# Mutating an antibody Fv against ribosomal protein L10

The target is 50S ribosomal protein L10 from Cyanophyceae: MGKTKEQKQEMLADIKQNLSESQLALVVDYHGLSVAEITDLRRRLLPTGSSCTIAKNTLMGIAVKEDANWQPMEQLLAGSNAFLFLKDDIGGAIKAYQEFQKTTKKQNLRVA

The starting Fv, with heavy (HC) and light (LC) chains each numbered sequentially: VH: QVQLVQSGGGVVQPGRSLKLSCLASGYTFTAYAMNWVKQRPGRGLEWIGRIRPGRGTTHYNQDFKDRFTISRDKSKNTLYLQMNSLRPEDTAVYYCARDNYRGIPDWGQGTLVTVSS VL: DIQMTQSPSTLSASVGDRVTITCKASENIINILSWYQQKPGKAPKLLIYGASNLDTGVPSRFSGSGSGTDFTLTISSLQPDDFATYYCGQRFNRRGTFGQGTKVEVK

Modelled complex:
Amino acid sequence: MGKTKEQKQEMLADIKQNLSESQLALVVDYHGLSVAEITDLRRRLLPTGSSCTIAKNTLMGIAVKEDANWQPMEQLLAGSNAFLFLKDDIGGAIKAYQEFQKTTKKQNLRVA
Amino acid sequence: QVQLVQSGGGVVQPGRSLKLSCLASGYTFTAYAMNWVKQRPGRGLEWIGRIRPGRGTTHYNQDFKDRFTISRDKSKNTLYLQMNSLRPEDTAVYYCARDNYRGIPDWGQGTLVTVSS
Amino acid sequence: DIQMTQSPSTLSASVGDRVTITCKASENIINILSWYQQKPGKAPKLLIYGASNLDTGVPSRFSGSGSGTDFTLTISSLQPDDFATYYCGQRFNRRGTFGQGTKVEVK
Repeated sequence: MGKTKEQKQEMLADIKQNLSESQLALVVDYHGLSVAEITDLRRRLLPTGSSCTIAKNTLMGIAVKEDANWQPMEQLLAGSNAFLFLKDDIGGAIKAYQEFQKTTKKQNLRVA
Repeated sequence: QVQLVQSGGGVVQPGRSLKLSCLASGYTFTAYAMNWVKQRPGRGLEWIGRIRPGRGTTHYNQDFKDRFTISRDKSKNTLYLQMNSLRPEDTAVYYCARDNYRGIPDWGQGTLVTVSS
Repeated sequence: DIQMTQSPSTLSASVGDRVTITCKASENIINILSWYQQKPGKAPKLLIYGASNLDTGVPSRFSGSGSGTDFTLTISSLQPDDFATYYCGQRFNRRGTFGQGTKVEVK
């Protein structure tokens, strides 16, 4: 799954936009989650204004180094990560993730 | 430098309408949410609502939702507050403010609205 | 709605004093709390975001602490410029709310 320099630049810009719009991010190890489970998580997050993005750790690492507010996330960038960018209704998004977690019984969460 | 320049206030009679304006400059208008905040004389801050200017998505304090509408014009970098059916208790200074998603760092100078009975 | 309760409502202090203002949220908001300063006739000014992070240009005598429901704003050595009203605010959910304010006035 190679990406052109232009595609990586577009993904990086999208990541930076999400970081700038978010007060909190959840770093979720999606290893062992099915496509159906990830789709369910996205559906649960939609009403809260929050989003779920799968991104390579190296690309996220570049984005967070450029933003001192997100620099602490660097220590969480290992493994296969989905990033939940918590926006408009942060409390609602956390509840949505907690309900999702009860359904799947998987221990995947870190908070940035 | 971020600047929020407000206009449109004044003295109005109860039951009438007024539209406040907030001209934004010094940043990408669509990249940040915008808030309206009410402050009655000698009172604290009361959040009215918020808009994401890119998509136009709004969220309101329920106490204002029936009478107040937040909108914007992206081509003019201008935020609006439409206030209908004004009451004496709506007499206040109204602030527009830029939300950088971590806090609310940039505030307009405030617009006084006086609703005289 | 998340109610924000500040104490005290009014505080008399002298230049050089350590000033402490508290803010209590009606439910857990993690650290998603900001502090604002407002002087008469002026717009509020952001001091602290994320409970403990100083906004750009804010003097280091200001500090914030706390998480969950209990938060504190501290001014380590009060200066003449610090006589003002202080507000905490949250936007943990869609409806942001402010505390009722704490007026810091000359003793």

All structures and effects on binding here are computed predictions, not measurements.

## Candidate 1

HC p.Asn100Met + LC p.Phe92Val gives a large predicted loss against the starting design, with no reliable pose. HC Asn100 only grazes target Ser20, but LC Phe92 in CDR-L3 rests against target Ile90, Gly91 and Ile94. Valine may be too small to cover this hydrophobic patch, though the two mutations cannot be separated.

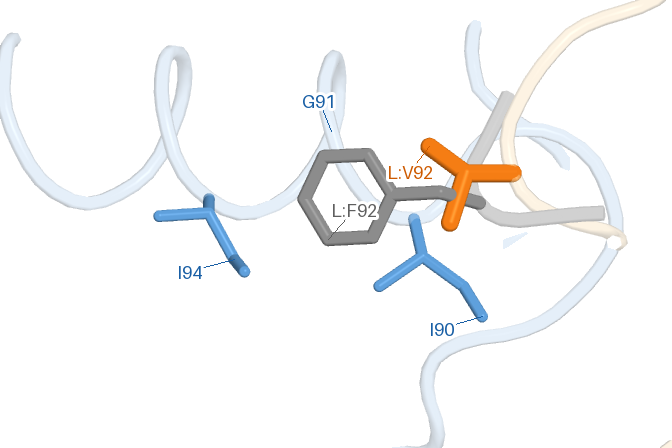
LC p.Phe92Val overlaid on the lead's pose, with the old side chain gray, the new one orange, and target Ile90, Gly91 and Ile94 blue. Throughout, dashed lines are the polar contacts of just the one model drawn; only those that persist from model to model count as bonds in the text.

## Candidate 2

With LC p.Ile32Gly + LC p.Arg91Tyr, predicted affinity falls sharply, and the Fv has no dependable placement. In the current lead, LC Ile32 in CDR-L1 leans on target Ile90, while LC Arg91 skims target Gln23, Asp88 and Ile90. Glycine removes a hydrophobic side chain and tyrosine a positive charge; either could matter.

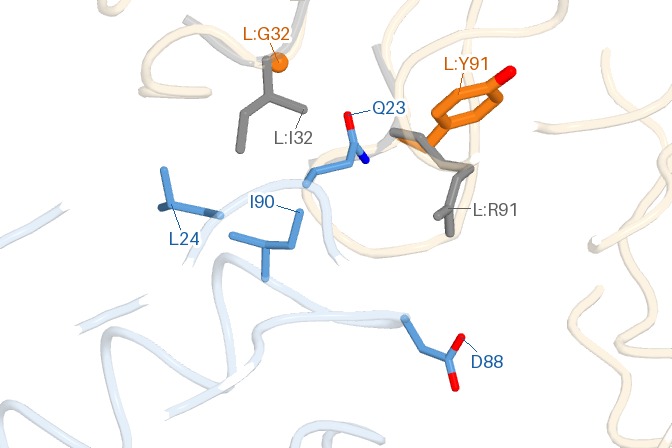
LC p.Ile32Gly + LC p.Arg91Tyr on the lead's pose, beside target Gln23, Leu24, Asp88 and Ile90.

## Candidate 3

LC p.Ile32Phe + LC p.Arg94Ser brings a large predicted loss and an uncertain pose. Phenylalanine may fit target Ile90 less well than isoleucine does. Serine lacks the reach of LC Arg94, which hydrogen-bonds to the target's Pro47 backbone and lies against Thr48, Asp88 and Asp89.

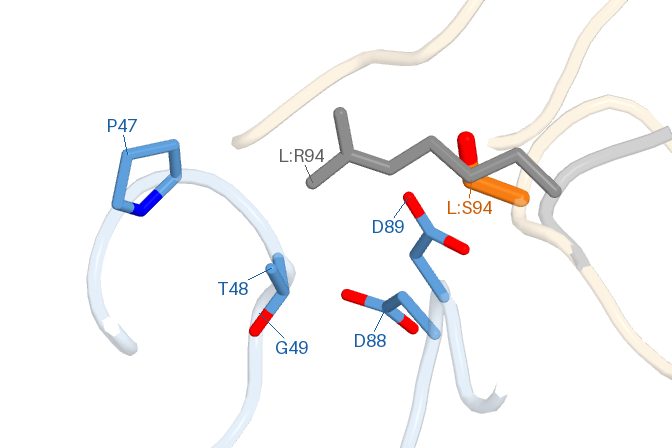
LC p.Arg94Ser beside target Pro47, Thr48, Asp88 and Asp89.

## Candidate 4

For HC p.Arg52Tyr + HC p.Tyr101Gln, predicted affinity falls steeply, and no convincing complex emerges. HC Arg52 in CDR-H2 forms a salt bridge with target Asp88, which neutral tyrosine cannot replace. Glutamine also removes the CDR-H3 ring that covers target Ser20 and Glu21.

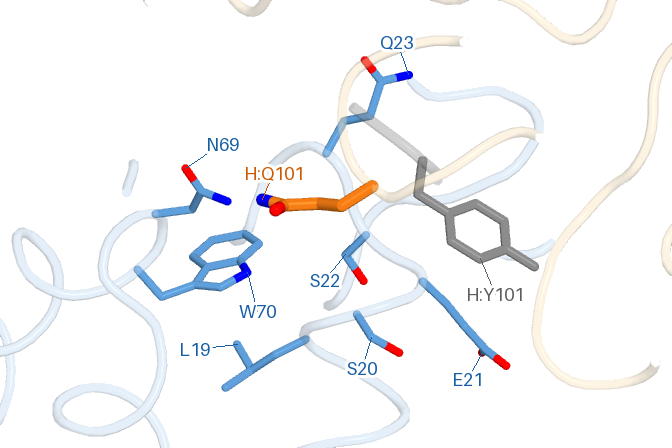
HC p.Tyr101Gln on the lead's pose, near target Ser20, Glu21 and Asn69.

## Candidate 5

HC p.Arg102Trp + LC p.Arg94Tyr produces a large predicted loss, leaving the pose unresolved. HC Arg102 pairs with target Asp67 and contacts Asn69 and Trp70, while LC Arg94 adjoins target Asp88 and Asp89. Two bulky, neutral rings may suit these acidic surroundings poorly.

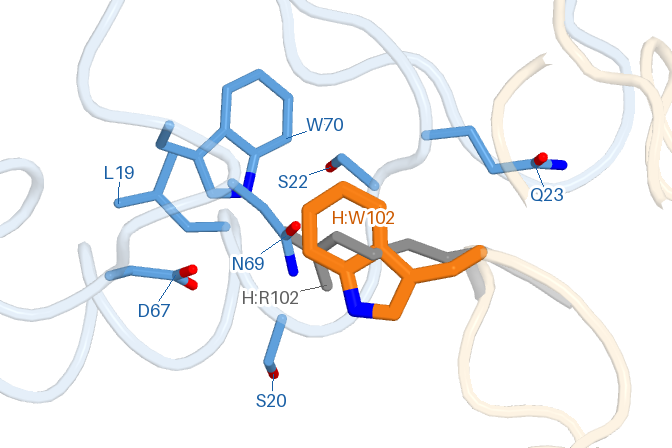
HC p.Arg102Trp on the lead's pose, near target Asp67, Asn69 and Trp70.

## Candidate 6

HC p.Asn100Asp yields a predicted gain and becomes the current lead. This CDR-H3 residue remains peripheral, now brushing target Glu21 and Gln23 as well as Ser20.

The new bonds appear in CDR-H1: the HC Ala31 backbone hydrogen-bonds to target Gln17, and HC Tyr32 both bonds to and rests against target Ser20. Meanwhile, HC Tyr101 loses its packing with target Glu21, as does HC Arg102 with target Asn69. Aspartate has nearly the shape of asparagine, so its charge probably helps indirectly, by altering how the loops sit.

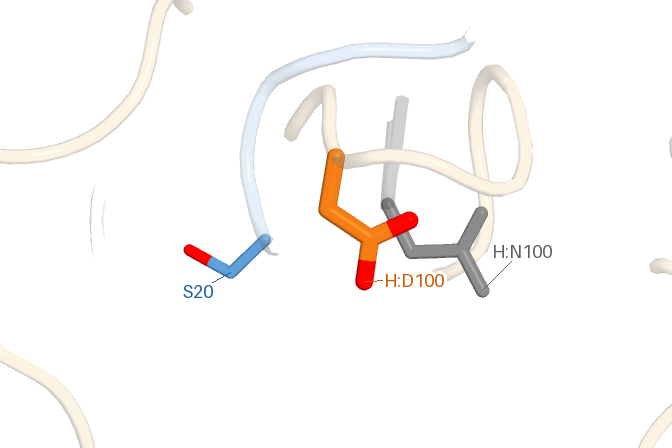
HC p.Asn100Asp beside target Ser20.

## Candidate 7

With HC p.Arg55Lys + LC p.Arg94Gly, predicted affinity falls far below the current lead's, without a trustworthy pose. HC Arg55 has no stable target contact. Glycine removes the LC Arg94 side chain, which bonds to target Pro47 and now forms a salt bridge with Asp89, but this pair cannot show which mutation is responsible.

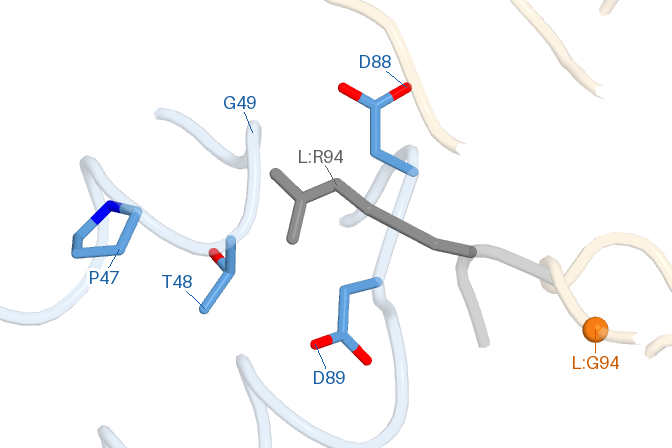
LC p.Arg94Gly on the lead's pose, beside target Pro47, Asp88 and Asp89.

## Candidate 8

LC p.Tyr49Phe + LC p.Asn93Arg causes a large predicted loss, and placement is unreliable. Framework residue LC Tyr49 now only grazes target Asn69, and LC Asn93 lightly touches target Asp88, Asp89 and Ile90. Such faint contacts do not explain the result.

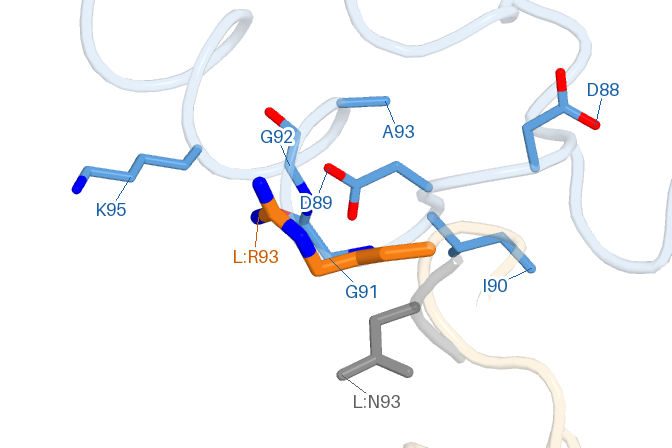
LC p.Asn93Arg on the lead's pose, near target Asp88, Asp89 and Ile90.

## Candidate 9

With LC p.Asn53Lys + LC p.Gly96Pro, predicted affinity rises, and both mutations join the current lead. LC Asn53 in CDR-L2 has no persistent contact, whereas the longer lysine reaches target Asn69 with a hydrogen bond. LC position 96 stays off the target, though proline may stiffen CDR-L3. Either change could outweigh the lost packing between HC Arg50 and target Asp88.

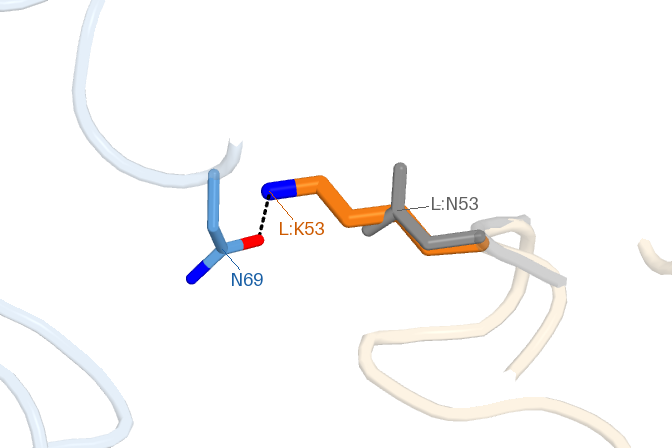
LC p.Asn53Lys beside target Asn69.

## Candidate 10

HC p.Tyr101Phe + LC p.Phe92Leu shows a large predicted loss, with no credible pose. HC Tyr101 now lies against target Ser20 and Asn69, polar neighbours that may favor its hydroxyl. Leucine keeps LC position 92 hydrophobic but lacks the flat ring that covers target Ile90, Gly91 and Ile94.

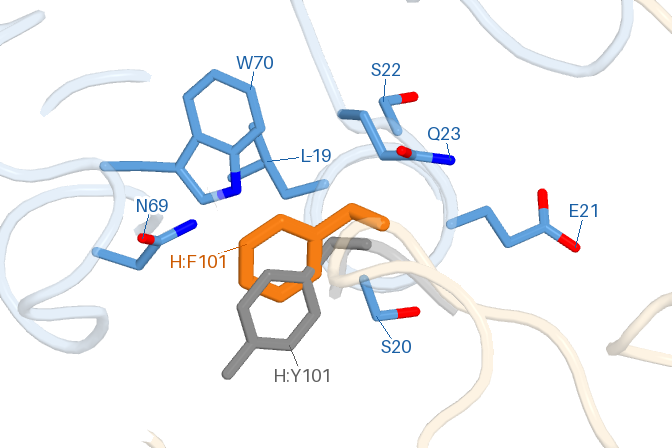
HC p.Tyr101Phe on the lead's pose, near target Ser20, Glu21 and Asn69.

## Candidate 11

After HC p.Asp100Ser + LC p.Asn93Lys, predicted affinity falls sharply. Serine gains a backbone hydrogen bond to target Gln23, and lysine, like asparagine, merely skims target Asp88 and Asp89. However, HC Ala31 and Tyr32 lose their bonds to target Gln17 and Ser20, and HC Tyr101 stops packing against Ser20. These indirect changes plausibly outweigh the new bond.

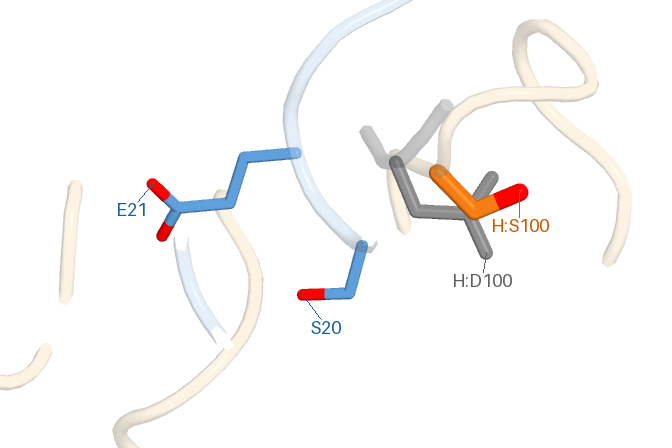
HC p.Asp100Ser beside target Ser20 and Glu21.

## Candidate 12

LC p.Lys53His + LC p.Arg91Met leads to a large predicted loss and a doubtful pose. Histidine may be too short to keep the lysine's bond to target Asn69, while methionine removes a positive charge near target Asp88.

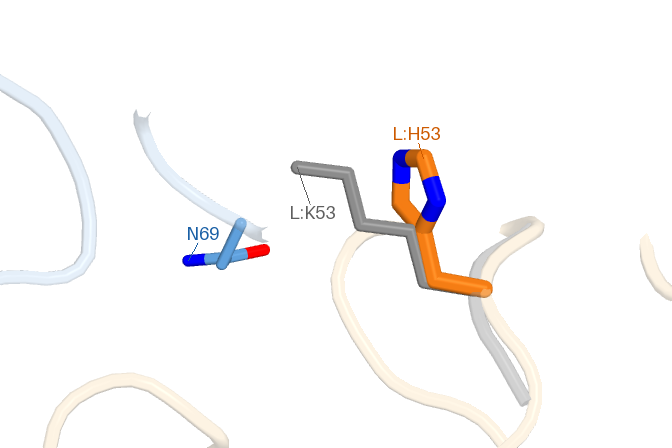
LC p.Lys53His on the lead's pose, beside target Asn69.

## Candidate 13

For HC p.Arg52Leu + LC p.Asn93Gly, the predicted loss is large, with no dependable complex. HC Arg52 now forms salt bridges with both target Glu21 and Asp88, and leucine can make neither. LC Asn93 has little target contact, although glycine could loosen its loop.

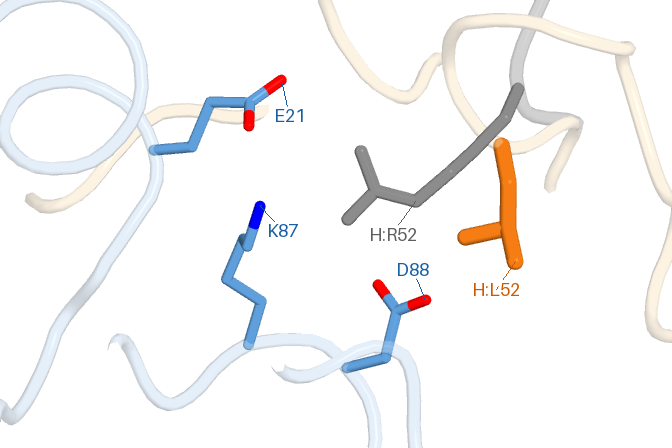
HC p.Arg52Leu on the lead's pose, near target Glu21, Lys87 and Asp88.

## Candidate 14

With HC p.Tyr32Ile + LC p.Arg94Ala, predicted affinity falls. Isoleucine keeps contact with target Glu21 but loses the tyrosine's packing and hydrogen bond at Ser20. Alanine rests on target Asp89, giving up the arginine's contacts with Pro47 and Thr48 and its salt bridge, now to Asp88. Both mutations may contribute.

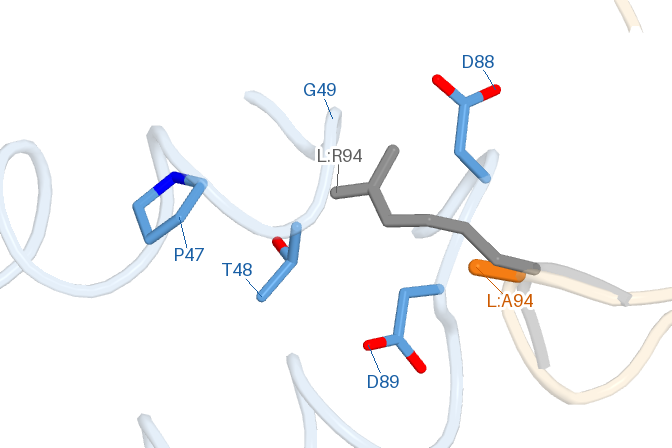
LC p.Arg94Ala beside target Pro47, Thr48, Asp88 and Asp89.

## Candidate 15

HC p.Gly103Ser gives a large predicted loss. Glycine grazes target Gln23, while serine makes no lasting contact. Elsewhere, HC Tyr101 and LC Arg91 gain contacts with target Asp88, and HC Arg102 with target Gln23, but CDR-H1 loses its bonds to target Gln17 and Ser20. Glycine probably permits a CDR-H3 shape that even a small side chain disturbs.

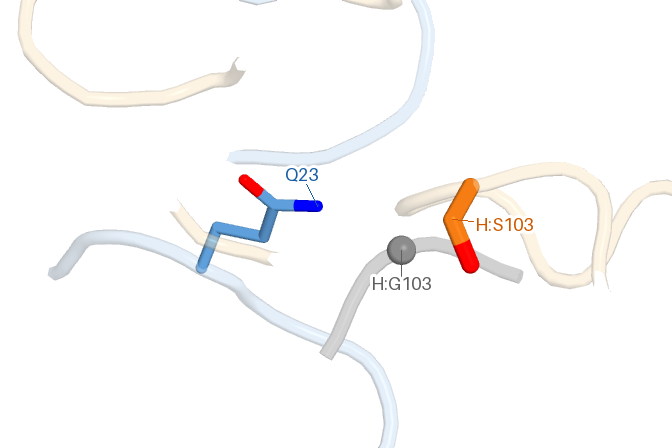
HC p.Gly103Ser beside target Gln23.

## Candidate 16

Under HC p.Tyr101Ile + LC p.Phe92Lys, predicted affinity falls steeply, and the pose is unsettled. Isoleucine removes the ring against target Ser20 and Asn69. Lysine would put a charge against hydrophobic target Ile90 and Ile94, which is usually costly.

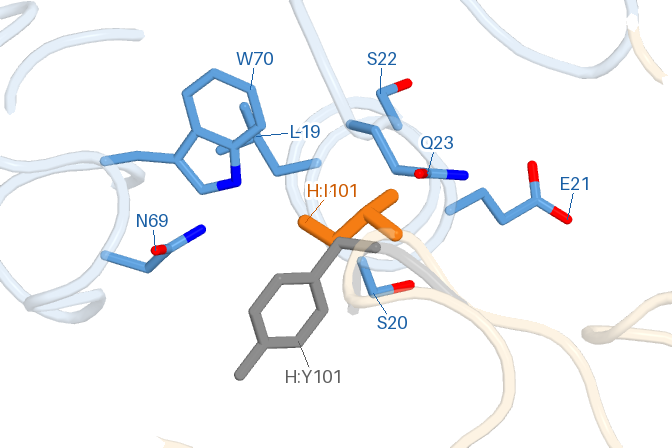
HC p.Tyr101Ile on the lead's pose, near target Ser20, Glu21 and Asn69.

## Candidate 17

LC p.Asn93Ser + LC p.Arg94Gly brings a predicted gain and becomes the current lead. Serine retains the light touch on target Asp88 and Asp89. Glycine trades the arginine's contacts with target Pro47, Thr48 and Asp88 for a backbone hydrogen bond to Asp89.

HC Arg50 regains packing with target Asp88, and LC Arg91 settles against target Gln23, although HC Asp99 comes close to the like-charged target Asp88. A smaller, more flexible CDR-L3 may allow a closer fit. The same glycine accompanies a large predicted loss in candidate 7, so the other mutations present appear to matter.

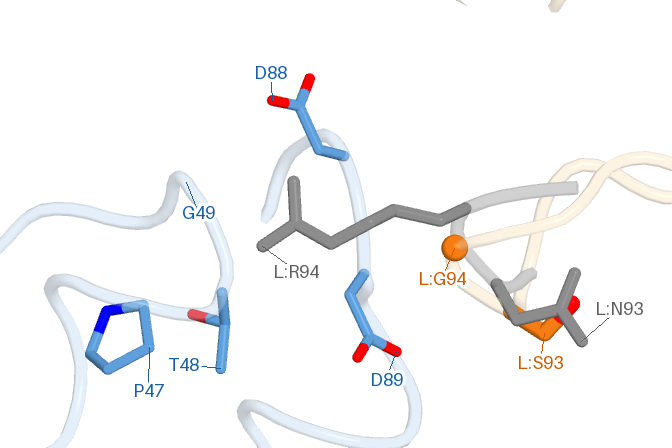
LC p.Asn93Ser + LC p.Arg94Gly beside target Pro47, Thr48, Asp88 and Asp89.

## Final design and what the predictions favor

Candidate 17 is the best overall, a large predicted gain over the start. It carries HC p.Asn100Asp + LC p.Asn53Lys + LC p.Asn93Ser + LC p.Arg94Gly + LC p.Gly96Pro.

Its sequence: VH: QVQLVQSGGGVVQPGRSLKLSCLASGYTFTAYAMNWVKQRPGRGLEWIGRIRPGRGTTHYNQDFKDRFTISRDKSKNTLYLQMNSLRPEDTAVYYCARDDYRGIPDWGQGTLVTVSS VL: DIQMTQSPSTLSASVGDRVTITCKASENIINILSWYQQKPGKAPKLLIYGASKLDTGVPSRFSGSGSGTDFTLTISSLQPDDFATYYCGQRFSGRPTFGQGTKVEVK

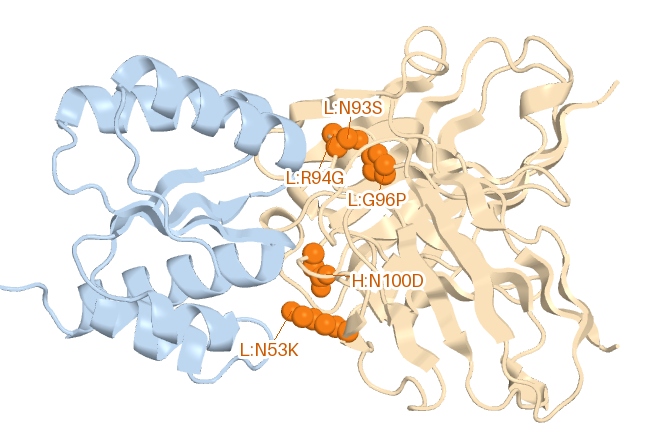
The final complex, with the target pale blue, the Fv pale orange and side chains that differ from the start as orange spheres.

The predictions favor positive charge at HC Arg50 and Arg52, facing the target's acidic Glu21 and Asp88. For the hydrophobic patch around target Ile90, they favor aliphatic LC Ile32 and aromatic LC Phe92, whose backbone also bonds to target Ile90 and Gly91. Around target Ser20 they favor tyrosines at HC 32 and 101, apparently supported by HC Asp100 and Gly103. A long hydrogen-bond donor at LC 53 with proline at LC 96, and small residues at LC 93 and 94, are favored as pairs.

They disfavor a side chain at HC 103, judging from serine, and changes that break the CDR-H1 bonds to target Gln17 and Ser20. They also argue against neutralizing HC Arg52 or replacing HC Tyr101 or LC Phe92, even conservatively, though that evidence comes only from paired mutations.